# Reading an antibody interface with a BRCT domain

Our starting design is an antibody Fv, with a heavy chain (HC) and a light chain (LC), set against the BRCT domain of DNA ligase from Limosilactobacillus reuteri.

Target: NPDSEWNGRRVVLTGKLTEMTRGEAKSWLENHGAKVTESVSKKTDIVIAGADAGSKLTKAQNLGIDVWNEQQFSQAMKEEQ

Starting design: VH: QVQLQQPGTDLVKPGASVKLSCKASGYNLELILFHWVKQRPGQGLEWIGNISPYLGLINQNEKFKNKATLTVDKSSSTAYMHLSSLTSEDSAVYYCAINHFPLKYWGQGTTLTVSS VL: DIVMTQSQKFMSTSVGDRVSVTCKASQNVDNKVAWYQQKPGQSPKALIYSASRRVSGVPDRFTGSGSGTDFTLTISDVQSEDLTEYFCEQMFDLPRTFGGGTKLEIK

All the structures and binding effects we discuss are computed; none has been measured. Numbering runs sequentially along each chain. Binder residues carry HC or LC, and unprefixed residues are the target's.

How does the antibody sit? HC Leu31 rests against Val67, Trp68 and Asn69, while CDR-H2 meets the helix bearing Leu57 and Gln61. CDR-H3 reaches Arg9, Ile46, Asp66 and Trp68. The light chain supplies salt bridges to Arg10, Lys42 and Asp45. Each round mutates the template, meaning the best design so far, and is compared with it.

## 1. LC D30Q and K32L

Is this binder improved by LC D30Q with K32L? It appears not; predicted binding is far worse.

In the template's CDR-L1, LC Asp30 pairs with Arg10, while LC Lys32 pairs with Asp45 and hydrogen-bonds to the backbone from Lys42 to Thr44. The variant cannot be placed reliably. Removing both charges probably spoils this polar patch, though we cannot apportion the blame.

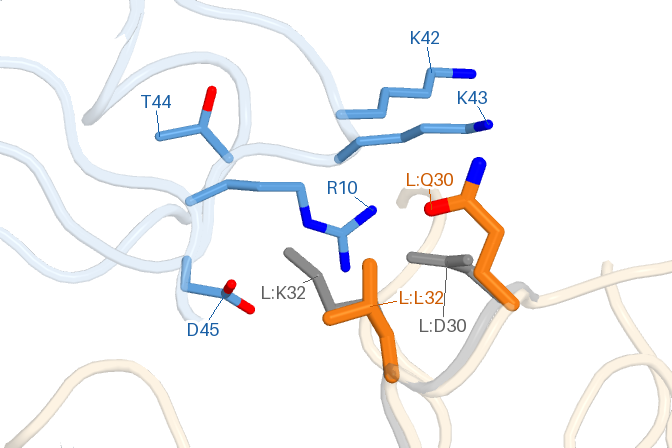
LC D30Q and K32L laid onto the earlier pose near Arg10, Lys43 and Asp45, with old side chains gray, new ones orange and target residues blue. Throughout, dashed lines are the polar contacts of just the one model drawn; the text follows the consensus of the predictions, so the two can differ.

## 2. HC H100L

Does HC H100L gain or lose affinity for the target? It loses a great deal, by prediction.

HC His100, in CDR-H3, lies against Trp68. With leucine, no trustworthy pose emerges. Histidine's flat, polar ring may help organize the loop, but we have no new contacts to test that idea.

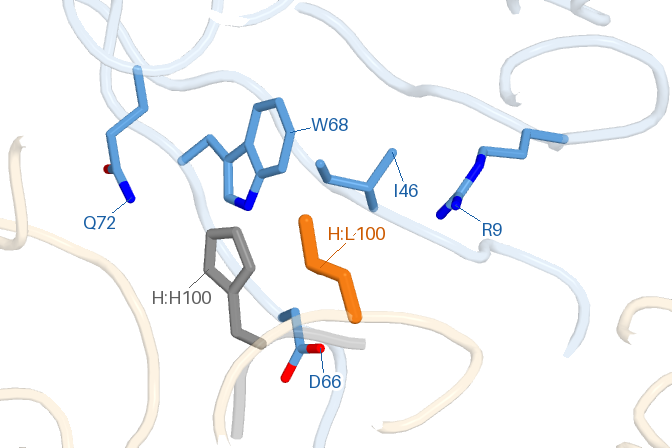
HC H100L with Ile46, Asp66 and Trp68.

## 3. HC L33I and Y54L

Would HC L33I with Y54L bind better or worse than the template? Worse, the model says.

HC Ile33 presses on Gln61, which the leucine only grazed, and HC Leu54 brushes Leu57, where tyrosine had no stable contact. However, CDR-H3 loses its hydrogen bond to Asp66 and its contacts with Trp68 and Arg9. That rearrangement may outweigh the local gains; neither mutation is tested alone.

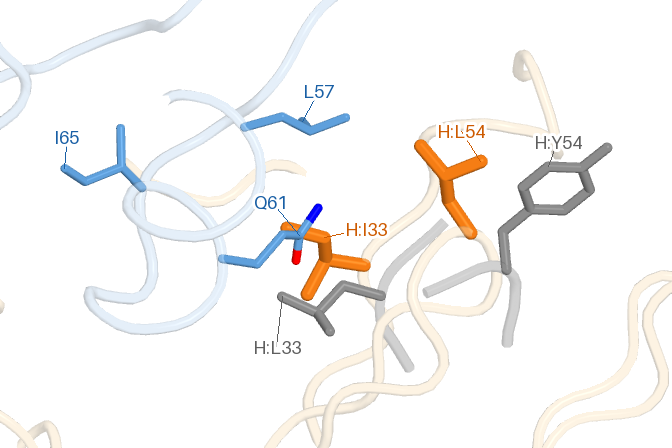
HC L33I and Y54L with Leu57, Gln61 and Ile65.

## 4. HC L31N

Does HC L31N improve the binder? Apparently not; computed binding worsens.

In CDR-H1, the leucine covers Val67, Trp68 and Asn69. Asparagine instead meets Ala49 and Leu57 and hydrogen-bonds to the backbone of Ala49 and Gly50, while LC Lys32 loses its salt bridge. New hydrogen bonds seem poor payment for hydrophobic cover here.

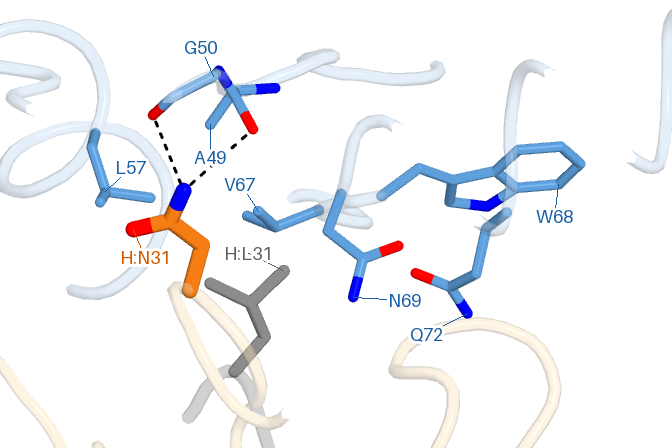
HC L31N with Ala49, Gly50, Leu57, Val67 and Trp68.

## 5. LC S50A

Is affinity gained or lost with LC S50A? It is predicted to fall.

LC Ser50, in CDR-L2, only skims Arg9 and Asp45. Alanine holds no lasting contact, and both HC Phe101 and LC Tyr49 come away from Arg9. The small hydroxyl may help arrange this charged neighborhood.

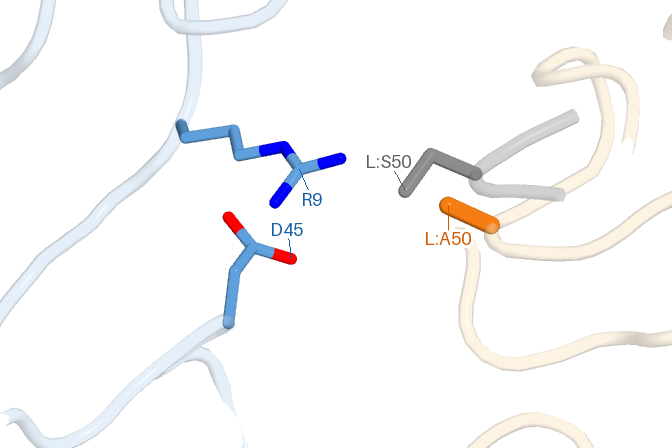
LC S50A with Arg9 and Asp45.

## 6. LC Y49M

Would LC Y49M bind better or worse? Neither; the prediction is about the same, and we keep the template.

Methionine takes over this framework tyrosine's contact with Arg9 and also reaches Glu5, suggesting that a flexible chain can stand in for the ring. The bridge from LC Asp30 to Arg10 disappears without evident net cost.

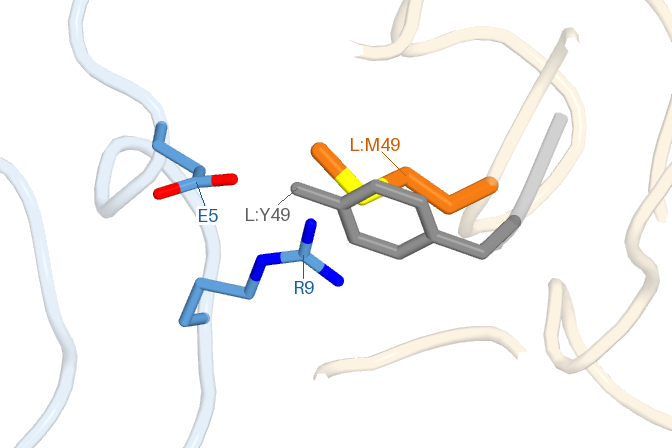
LC Y49M with Glu5 and Arg9.

## 7. HC L57P and F101S

Do HC L57P and F101S together improve matters? It appears not; modelled binding hardly changes, so neither is kept.

HC Pro57 gives up leucine's contacts with Thr58 and Gln61. HC Ser101 trades phenylalanine's contacts with Arg9 and Ile46 for a backbone hydrogen bond to Asp66, and HC His100 shifts from Trp68 to Gly64. Gains and losses may be cancelling.

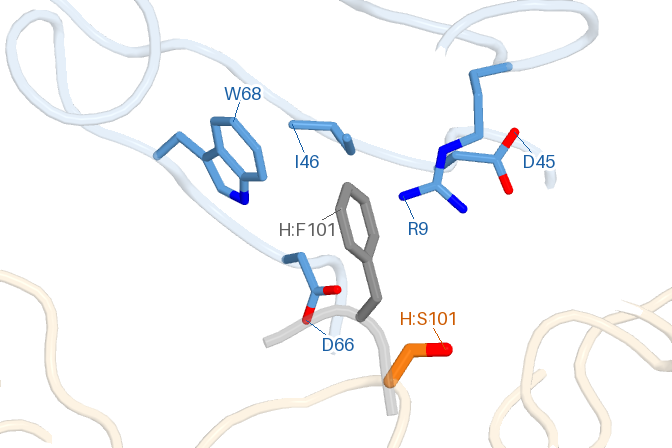
HC F101S with Arg9, Ile46 and Asp66.

## 8. LC D30V

Does LC D30V gain or lose affinity? It loses, according to the calculation.

Valine cannot replace aspartate's salt bridge to Arg10, and LC Lys32 drops its hydrogen bond to the Lys43 backbone. Since the bridge also vanished harmlessly in round 6, aspartate may matter for supporting its loop as well.

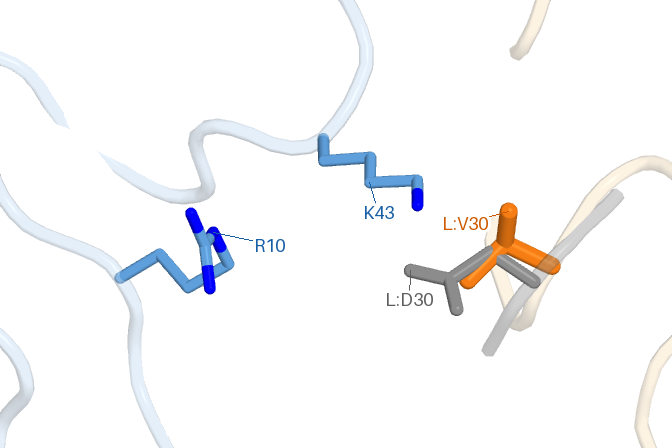
LC D30V with Arg10 and Lys43.

## 9. HC I32V and F101Y

Would HC I32V with F101Y bind better or worse than the template? Better, by prediction, and this becomes our template.

HC Val32 grazes Gln61, where isoleucine had no persistent contact. HC Tyr101 keeps Arg9, exchanges Ile46 for Trp68 and bonds through its backbone to Asp66. HC Leu31 gains a backbone hydrogen bond to Gln61. Both loops seem to settle more favorably, but we cannot credit either mutation alone.

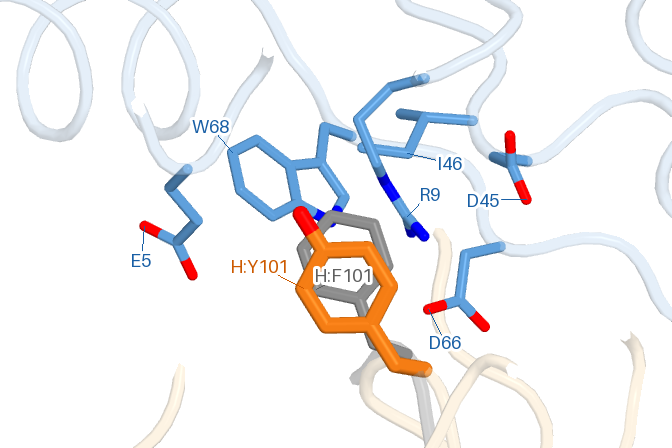
HC F101Y with Arg9, Ile46, Asp66 and Trp68.

## 10. HC V32G and LC F92Q

Is the binder improved by HC V32G with LC F92Q? It appears not; expected binding drops sharply.

The variant has no dependable pose. Glycine may loosen CDR-H1 beside Gln61, and glutamine removes the CDR-L3 ring that lay along Lys42. Either could be responsible.

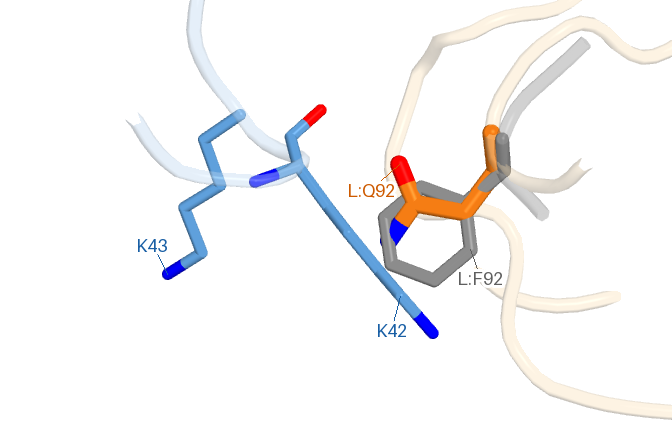
LC F92Q with Lys42 and Lys43.

## 11. HC L31F

Does HC L31F gain or lose affinity? It gains in the model, and we carry it forward.

Phenylalanine retains leucine's contacts with Val67 and Asn69 and the backbone bond to Gln61, then adds Ala49, Leu57 and Trp68. The larger, flat side chain appears to fill a mostly hydrophobic pocket more completely.

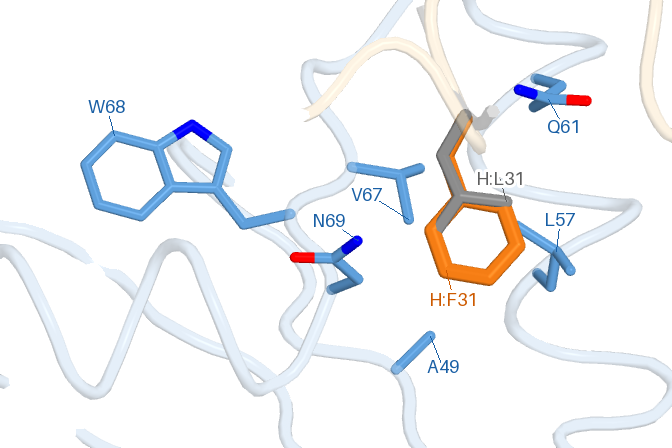
HC L31F with Ala49, Leu57, Val67 and Trp68.

## 12. LC F92H

Would LC F92H bind better or worse? Much worse, the prediction says.

Phenylalanine lies along Lys42, whereas histidine scarcely reaches it. LC Asp30 and LC Asn31 also lose their bonds to Arg10. Lysine has a long hydrocarbon stem, which probably suits a nonpolar ring better than a smaller, polar one.

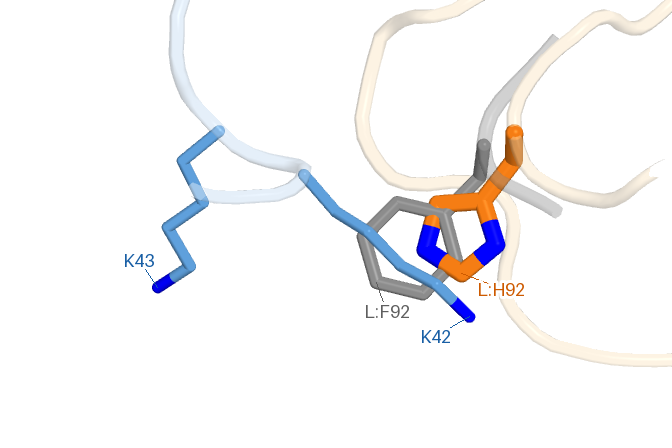
LC F92H with Lys42 and Lys43.

## 13. HC F31N

Does HC F31N improve the binder? It appears not; computed binding is far weaker.

Of phenylalanine's partners, asparagine keeps only Val67, and the backbone bond to Gln61 goes. HC Glu30 also loses its hydrogen bond to Asn69. As in round 4, a small polar side chain seems ill suited to this pocket.

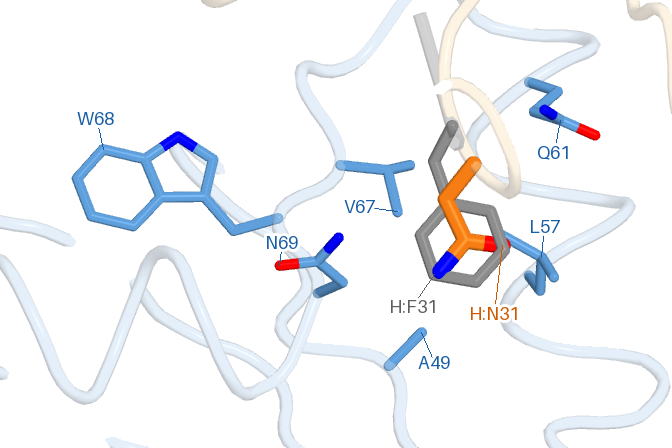
HC F31N with Ala49, Leu57, Gln61 and Val67.

## 14. HC P102L

Is affinity gained or lost with HC P102L? The prediction is a gain, and the variant becomes the template.

The CDR-H3 proline made no sustained contact. Leucine nestles among Arg9, Ile46, Asp66 and Trp68, while HC Tyr101 gives up its backbone bond to Asp66 and settles against Trp68 and Gln72. Burying this nonpolar surface is a likely reason, perhaps helped by releasing proline's backbone constraint.

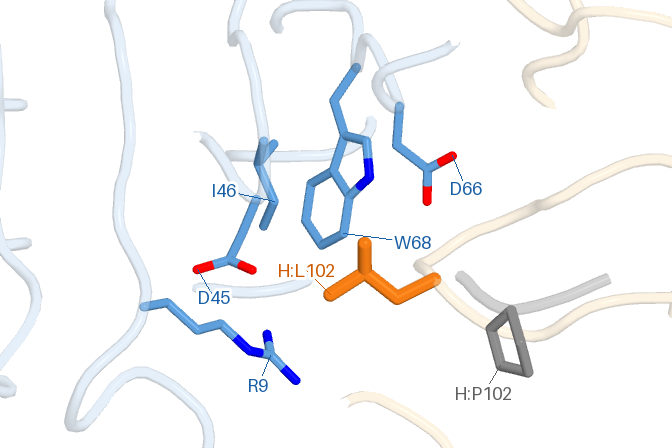
HC P102L, with the old binder laid onto the new pose, near Arg9, Ile46, Asp66 and Trp68.

## 15. HC N28G

Would HC N28G bind better or worse? Neither; modelled affinity is about level, so the template stays.

In CDR-H1, asparagine leans on Gln71 and Gln72, while glycine makes only a glancing contact with Gln72. HC Tyr27 now engages both glutamines, which may compensate.

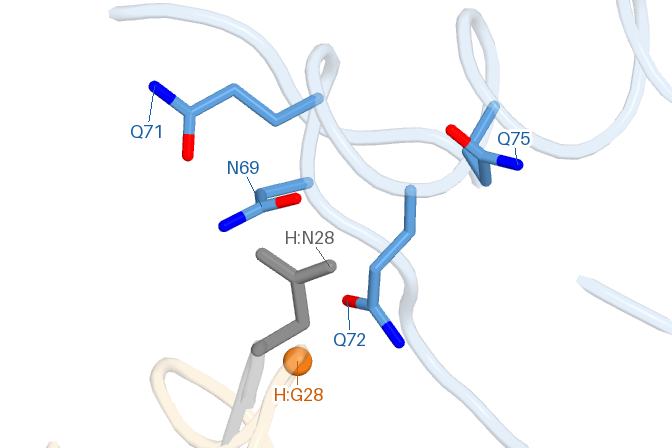
HC N28G with Gln71 and Gln72.

## 16. LC L94V

Is the binder improved by LC L94V? Apparently not; predicted binding is essentially unchanged, and we keep the leucine.

The shorter CDR-L3 side chain leaves Leu63 and just brushes Asn62, and HC Asn99 loses hold of Asp66. The contacts do not explain why these losses cost so little.

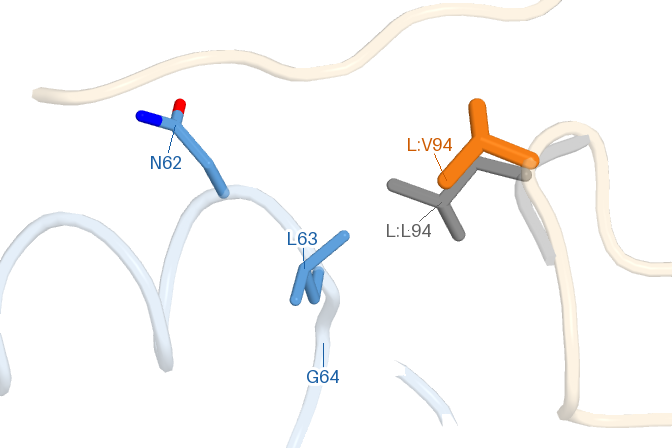
LC L94V with Asn62 and Leu63.

## 17. HC F31W

Does HC F31W gain or lose affinity? It loses heavily in the calculation.

Tryptophan keeps most of phenylalanine's contacts but loses Trp68, and CDR-H2 shifts its contacts with Leu57 and Thr58. The bulkier ring may overfill the pocket, though these modest changes do not fully explain so large a drop.

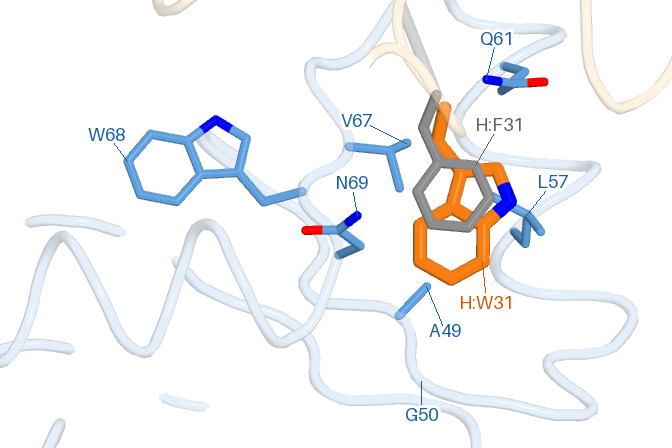
HC F31W with Ala49, Leu57, Val67 and Trp68.

## What does this target want?

The best design is that of round 14, carrying HC L31F, I32V, F101Y and P102L. Its modelled interface is confident, and it is predicted to bind far better than the start.

Final design: VH: QVQLQQPGTDLVKPGASVKLSCKASGYNLEFVLFHWVKQRPGQGLEWIGNISPYLGLINQNEKFKNKATLTVDKSSSTAYMHLSSLTSEDSAVYYCAINHYLLKYWGQGTTLTVSS VL: DIVMTQSQKFMSTSVGDRVSVTCKASQNVDNKVAWYQQKPGQSPKALIYSASRRVSGVPDRFTGSGSGTDFTLTISDVQSEDLTEYFCEQMFDLPRTFGGGTKLEIK

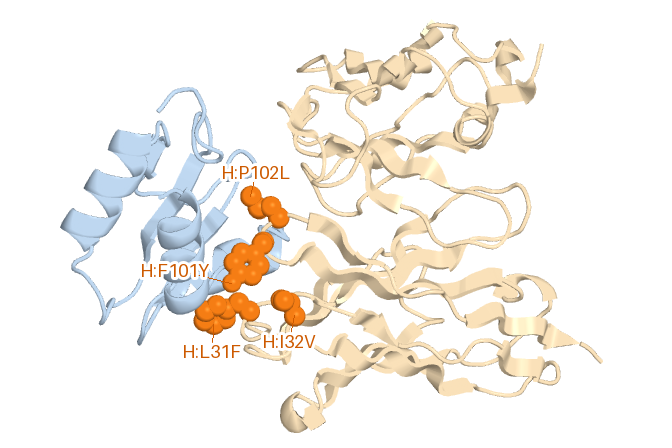
The whole final complex, with the target pale blue, the binder pale orange and side chains that differ from the start as orange spheres.

The predictions favor well-fitted hydrophobic side chains on either side of Trp68: phenylalanine at HC 31, reaching Ala49, Leu57 and Val67, and leucine at HC 102, reaching Ile46 and Arg9. HC Val32 and HC Tyr101 are favored as a pair, while CDR-H2 holds the helix around Gln61.

On the light chain, they favor complementary charges, with LC Asp30 facing Arg10 and LC Lys32 facing Asp45, together with LC Phe92 along Lys42 and a small hydroxyl at LC 50. LC 49, LC 94 and HC 28 tolerate the substitutions tried.

They disfavor asparagine or tryptophan at HC 31, leucine in place of HC His100, histidine at LC 92, and stripping the charges from CDR-L1.